User: The third residue from the end of the target, Veg protein from Eubacteriales, is a phenylalanine: a broad, greasy aromatic on a strand, close to a helix lined with polar and charged side chains. What does a nanobody need in order to sit there? Here are the starting sequences, each numbered sequentially.

Target, Veg protein: MIGQNGLASIKANIENHVGEKVTLKSNGGRKKIVVNNGVIEKTYPSIFVVRLDSDTQRTVTYSYSDVLTKSVQIVFGA
Starting nanobody: DVQLQESGGGLVQAGGSLRLSCAASGSIDSMSAVGWWRQAPGKEREFVARIVDGRPAKLADSVKGRFTISIDSAENTLALQMNRLKPEDTAVYYCFAARGTTYWGQGTQVTVSS

Backbone model:
Amino acid sequence: MIGQNGLASIKANIENHVGEKVTLKSNGGRKKIVVNNGVIEKTYPSIFVVRLDSDTQRTVTYSYSDVLTKSVQIVFGA
Amino acid sequence: DVQLQESGGGLVQAGGSLRLSCAASGSIDSMSAVGWWRQAPGKEREFVARIVDGRPAKLADSVKGRFTISIDSAENTLALQMNRLKPEDTAVYYCFAARGTTYWGQGTQVTVSS
Repeated sequence: MIGQNGLASIKANIENHVGEKVTLKSNGGRKKIVVNNGVIEKTYPSIFVVRLDSDTQRTVTYSYSDVLTKSVQIVFGA
Repeated sequence: DVQLQESGGGLVQAGGSLRLSCAASGSIDSMSAVGWWRQAPGKEREFVARIVDGRPAKLADSVKGRFTISIDSAENTLALQMNRLKPEDTAVYYCFAARGTTYWGQGTQVTVSS
């Protein structure tokens, strides 16, 4: 059984939403919040890849551990 | 708030077939993804198959060509047809449905004997 609030639970949830639109907020440094909108395109053992709505030639990579620590906040859907 | 219940598990000899079914309390068609994971004793849960709205079904490499995933919209059920079963397929099988969060069933045991 997947752990209740652990890294495995976060990984499974993100993997179950491949193809879904997401908004990701992260600290970009220098007093700035970075917001990316896109679609979860691929997952790997430690990271997942989001293809940006603003530039479909670009992807941004996020780690599951950064979601666990809330350094990256993820919202699924439109 | 979607409740999921798996059925169709059991004991089967290697080479045999089983069809798993997952009944849902809410509309499966409204989910962004539905599918199956499995967990063998002493192992991490592993992906088996999913259907993402607007995309072809995805199956794990270990089950491609042997398993088929389908939705019956009229019955509001998700099915996993499992053919040419191997002892390595022995696991508890969980259905899931996802839209912003993931809902899981309680699991159904599949045991494949040699």

Advisor: That phenylalanine is F76. Nearby, the target offers N13, E15, N16 and H17 on the helix, and E20 just beyond it. Structures and outcomes here are all computed, not measured: each substitution's effect is inferred from how a structure prediction model rates the interface. The start has no reliably placed interface, so its contacts can't be read.

User: The first candidate combines D29S in CDR1, V52T and R55G in CDR2, and T101G in CDR3. How does it compare with the start?

Advisor: It ranks worse, so the start remains the best design so far. Neither version is placed confidently against the target, so there are no trustworthy contacts to explain the drop. With four substitutions together, none can be singled out.

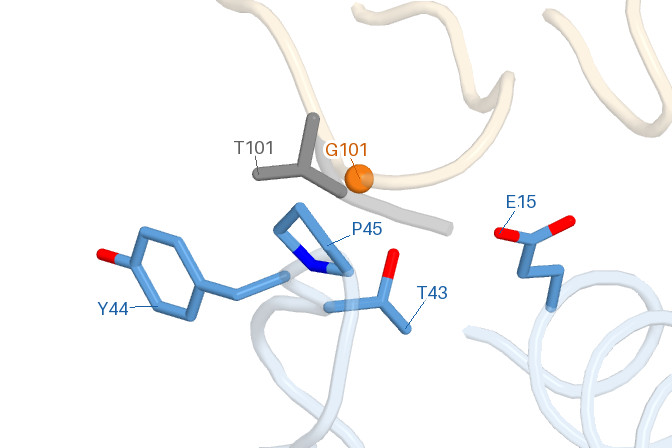
The binder's T101G, with the old side chain in gray, the new one in orange, and target residues E15, T43, Y44 and P45 in blue. Each close-up shows one of several predicted models, with close polar atoms joined by dashes; only those that persist from model to model count as bonds in the text.

User: What about S32T in CDR1 with G54S and R55G in CDR2?

Advisor: Predicted binding is reduced, and the start is kept. S32T adds a methyl group, G54S adds a small polar side chain, and R55G removes a long positive one. Again the placement is uncertain before and after, so the contacts give no reason.

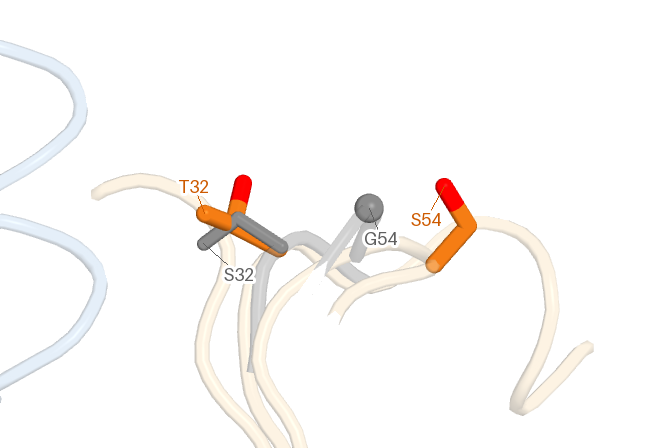
The binder's S32T and G54S, with no target residue close enough to be drawn.

User: Now a single substitution in CDR3, A98L, which puts a larger greasy side chain in place of a small one.

Advisor: The calculation disfavors it, and A98 stays. Because only one residue changes, the loss belongs to this substitution in this background. Why it happens is unclear, since neither pose is reliable enough to show what either side chain meets.

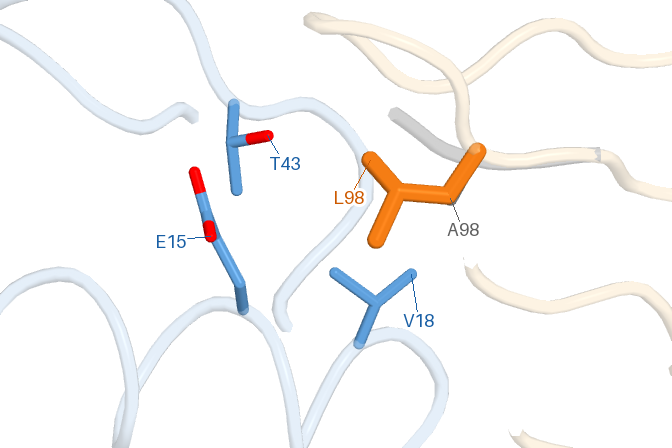
The binder's A98L, with target residues E15, V18 and T43.

User: Take D29S, V52T and R55G again, this time with K58L in CDR2 and T101 left alone.

Advisor: This candidate ranks better than the start and becomes the best design so far, carrying S29, T52, G55 and L58. None of the four makes a lasting contact with the target, so the contacts don't explain the gain. The first candidate shared three of these substitutions but had T101G instead of K58L, so the different outcomes rest on that exchange, not on the shared three.

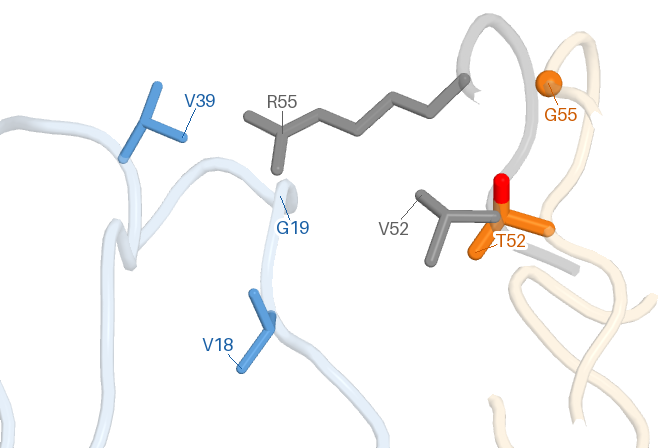
The binder's V52T and R55G, with target residues V18, G19 and V39.

User: In the best design so far, S32 now rests against target E20, and T102 hydrogen-bonds to N13 and N16. What if S32N, D53S, T101G and T102S are made together?

Advisor: Predicted binding is reduced, and none of the four is kept. The confident placement disappears, and with it the contacts of S32 and T102, along with a marginal approach of T101 to N13 and H17. D53 had no lasting contact to lose. The substitutions come as a group, so the damage can't be assigned to one of them.

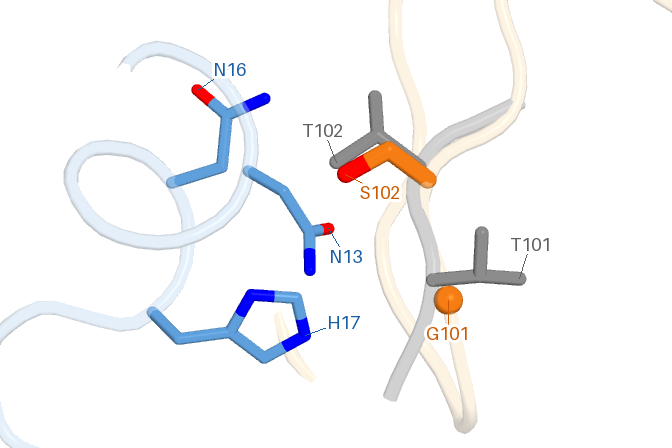
The binder's T102S and T101G, with target residues N13, N16 and H17.

User: Consider D53 alone. It sits in CDR2, and D53R swaps a negative side chain for a long positive one.

Advisor: D53R is predicted to bind more tightly, and R53 is carried forward. Neither residue makes a lasting contact with the target. A plausible inference is charge: the target has acidic E15 and E20 in this area, which should suit a positive side chain better than a negative one, even at a distance.

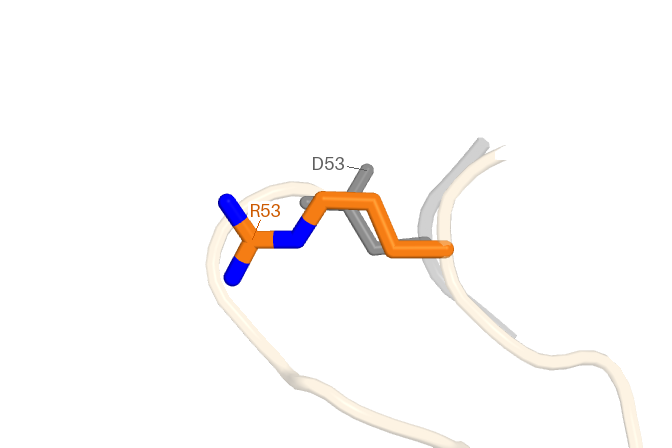
The binder's D53R, with no target residue close enough to be drawn.

User: Next, A33P in CDR1 with R50K in CDR2. A33 comes only marginally near target N16, and R50 is equally marginal to E15 and V18.

Advisor: This pair ranks far worse, so A33 and R50 stay. The interface is no longer confidently placed, and no new contacts can be read for P33 or K50. R50K preserves the positive charge, so charge loss is not the explanation, and the pair doesn't show which change matters more.

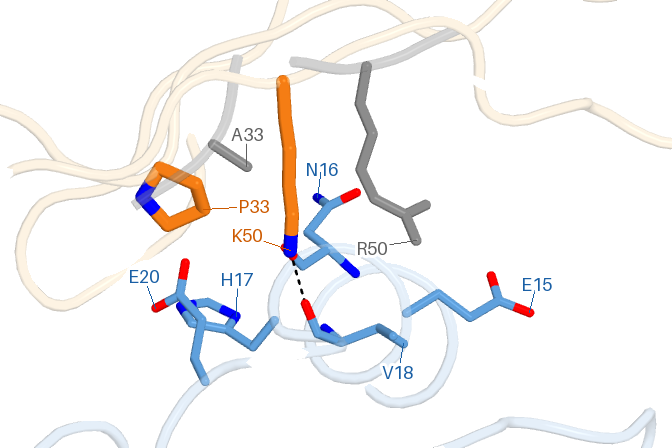
The binder's R50K and A33P, with target residues E15, N16, H17, V18 and E20.

User: And the same pair, A33P and R50K, with G100Q added in CDR3?

Advisor: This version is favored by the calculation, and P33, K50 and Q100 all join the best design so far. P33 rests against target N16 and H17, while the K50 side chain hydrogen-bonds to the backbone of N16 and V18. Q100 keeps a backbone hydrogen bond to N13, and its side chain both bonds to the backbone of F76 and lies against that residue. G100 had no side chain to do this. Since the pair without G100Q ranks far worse, Q100 makes the difference in this setting, probably through its new contacts with F76.

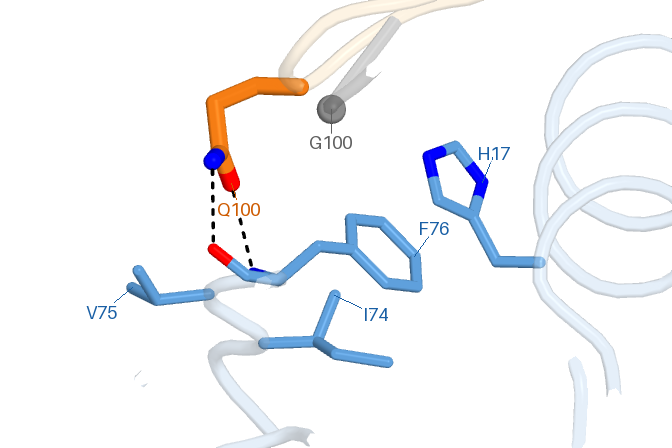
The binder's G100Q, with target residues H17, I74, V75 and F76.

User: S32 now hydrogen-bonds to target E20. How does S32T fare alongside L58K in CDR2?

Advisor: It ranks worse, and S32 and L58 are retained. T32 loses the bond to E20 and comes only marginally near H17, while position 58 has no lasting contact either way. The lost bond may contribute, but two substitutions made together leave that open.

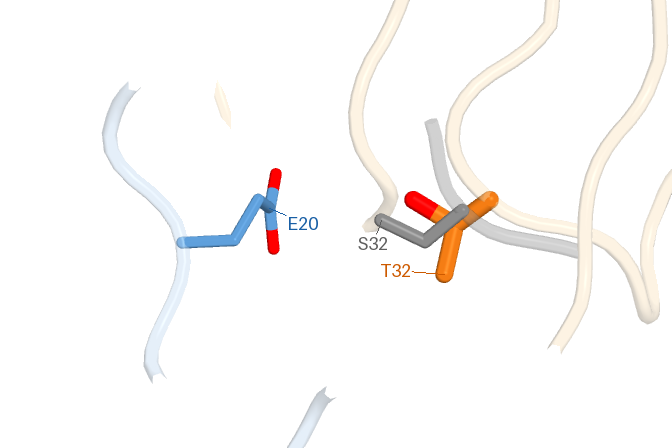
The binder's S32T, with target residue E20.

User: Back to CDR3. Would an aromatic side chain, Q100F, suit the F76 region?

Advisor: Predicted binding is greatly reduced, so Q100 stays. The confident interface is lost. Phenylalanine could in principle stack with F76, but its side chain cannot hydrogen-bond as glutamine's does to the F76 backbone. Losing that polar contact is the likely reason.

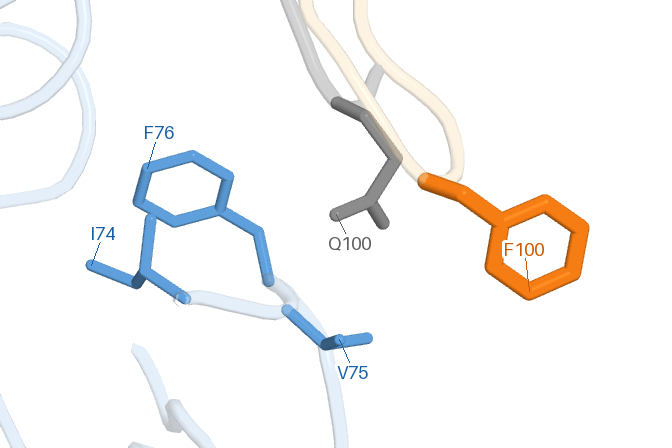
The binder's Q100F, with target residues I74, V75 and F76.

User: P33 is compact and rests against target N16 and H17. What does P33R do?

Advisor: P33R is predicted to bind far more weakly, and P33 is kept. The confident placement goes again. Arginine is much longer than proline, so a likely inference is that it doesn't fit where the smaller side chain sat closely against the target.

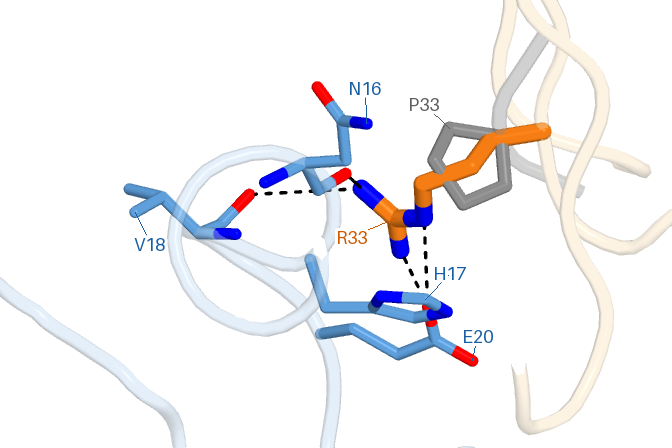
The binder's P33R, with target residues N16, H17, V18 and E20.

User: Try S32T again, now with P56T in CDR2, while L58 stays.

Advisor: This candidate ranks better, and T32 and T56 are carried forward. S32's hydrogen bond to E20 is lost, and neither new threonine has a lasting contact. The gains lie elsewhere: P33 now rests against E20, and the backbones of R53 and A98 bond to E20 and H17. P33's contact with N16 and T52's with E20 are lost. So the S32 bond is not essential to a good ranking, though the pair doesn't show which threonine helps.

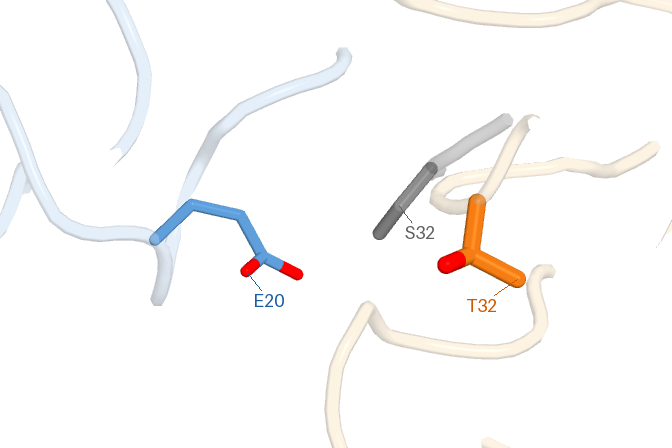
The binder's S32T, with target residue E20.

User: What about rewriting more of CDR3 at once, with R99T, Q100F, T101Y and T102L?

Advisor: The calculation strongly disfavors it, and all four original residues stay. T102 had hydrogen bonds to target N13 and N16, Q100 had its contacts with N13 and F76, and the R99 backbone bonded to H17. None can be confirmed once the placement is lost. Leucine cannot replace T102's side-chain hydrogen bonding, which may be part of the cost, but the group doesn't isolate it.

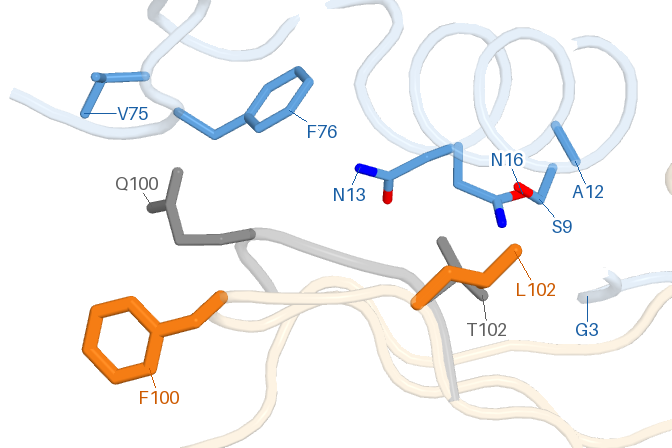
The binder's T102L and Q100F, with target residues G3, S9, A12, N13, N16, V75 and F76.

User: F96, also in CDR3, rests against target N16. How does F96K compare?

Advisor: It ranks far worse, and F96 remains. This single substitution costs the design its confident interface. Lysine trades a flat, greasy aromatic for a flexible charged chain, and the likely inference is that it cannot replace the phenylalanine's contact with N16.

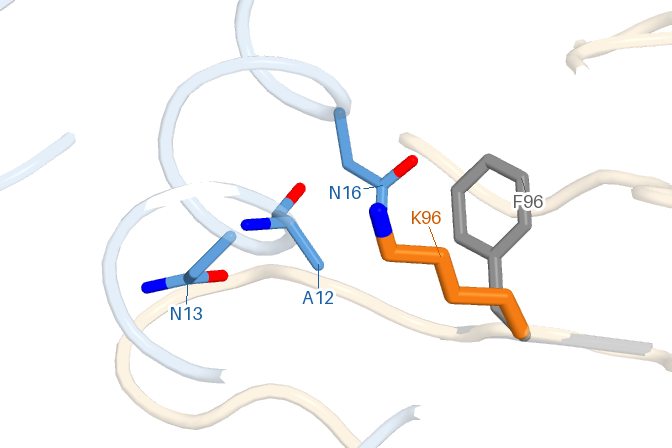
The binder's F96K, with target residues A12, N13 and N16.

User: L58 has no lasting contact with the target. What happens with L58K on its own, which restores the starting residue?

Advisor: Predicted binding is improved, and K58 enters the best design so far. Lysine has no lasting contact with the target either, so the contacts don't explain the gain. It does show that L58 is not needed in this background, even though it arrived with a group that ranked better.

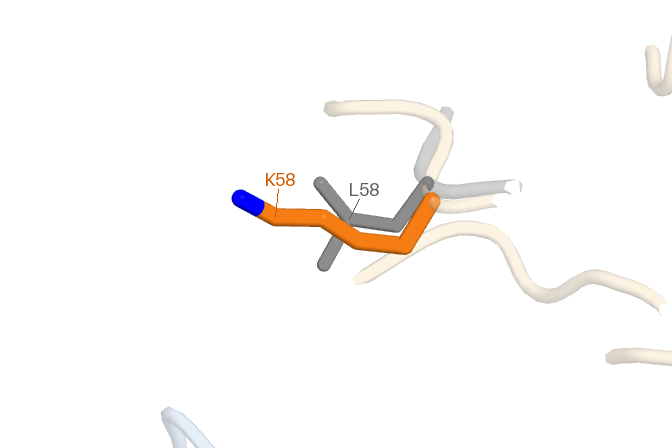
The binder's L58K, with no target residue close enough to be drawn.

User: Now a broader candidate: P33S, K50D, F96L and Q100E.

Advisor: It ranks far worse, and none of the four is kept. The binder settles in a different pose: D50 bonds to target S46, the E100 backbone bonds to T59, S33 comes only marginally near I47, and L96 has no lasting contact. The earlier contacts with N16, V18 and F76 are gone. K50D also reverses a charge, which may contribute, but the four effects can't be separated.

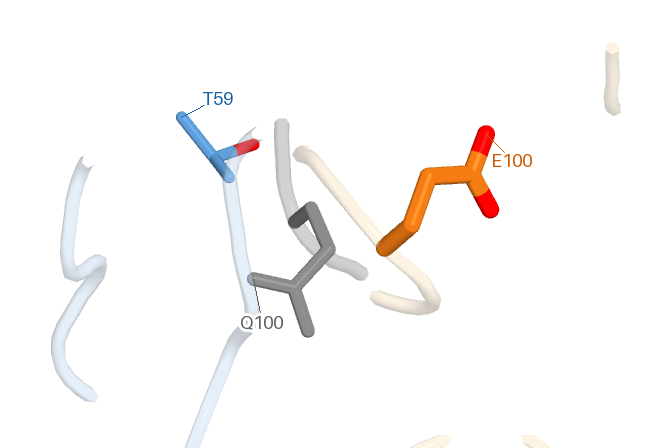
The binder's Q100E, with target residue T59.

User: And P33Q alone, a polar side chain longer than proline but without arginine's charge?

Advisor: P33Q is predicted to bind far more weakly, so P33 stays. Yet Q33 rests against target N16 and H17 and hydrogen-bonds to E20, and T32 gains a bond to E20 as well. Against that, the backbone bonds from R53 to E20 and from A98 to H17 are lost. The larger side chain may disturb its neighbors, but the contacts alone don't account for so large a drop.

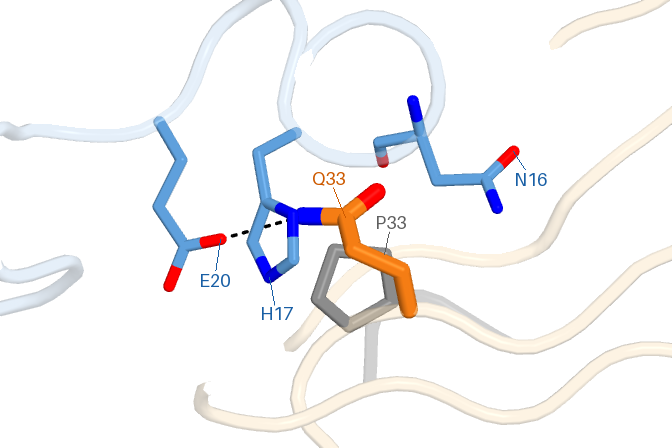
The binder's P33Q, with target residues N16, H17 and E20.

User: Which design does that leave as the best overall?

Advisor: The one reached with L58K. It differs from the start by D29S, S32T, A33P, R50K, V52T, D53R, R55G, P56T and G100Q, and it ranks far better, with a confidently predicted interface. Whether it binds in reality is unknown.

Best design overall: DVQLQESGGGLVQAGGSLRLSCAASGSISSMTPVGWWRQAPGKEREFVAKITRGGTAKLADSVKGRFTISIDSAENTLALQMNRLKPEDTAVYYCFAARQTTYWGQGTQVTVSS

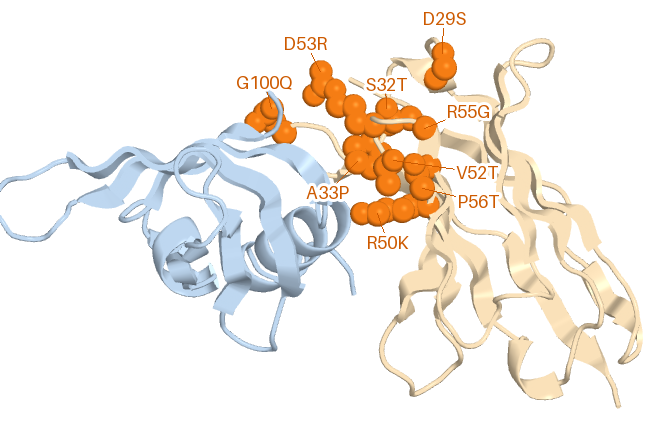
The whole final complex, with the target in pale blue, the binder in pale orange, and the side chains that differ from the start as orange spheres.

User: So what does this target want from a binder?

Advisor: The predictions favor a polar, well-fitted CDR3. At position 100, glutamine suits F76 because it can lie against the residue and hydrogen-bond to its backbone. Phenylalanine alone ranks far worse, and glutamate does so within a group. Position 96 favors an aromatic: lysine alone ranks far worse, as does a group containing leucine. T102 is worth keeping for its bonds to N13 and N16, though its replacements were only tried in groups. The backbones of A98 and R99 both bond to H17.

In CDR1, position 33 favors compact proline once Q100 is present. Arginine and glutamine each rank far worse there, so longer side chains are best avoided. In CDR2, K50 reaches the backbone of N16 and V18, and a group that puts a negative charge there ranks far worse. R53 is favored over aspartate, consistent with acidic E15 and E20 nearby. K58 is favored over leucine in the later background, for reasons the contacts don't show.

The framework helps too: R45 forms a salt bridge with E15 and rests against I2 and A12, W37 contacts E15 and N16, and W104 rests against I2. None of these three was varied, so their importance is inferred from contacts alone.

The broader lesson is that context matters. P33 and K50 rank well only with Q100 present, and S32T falls in one combination and rises in another. A substitution is best judged in the background where it will be used.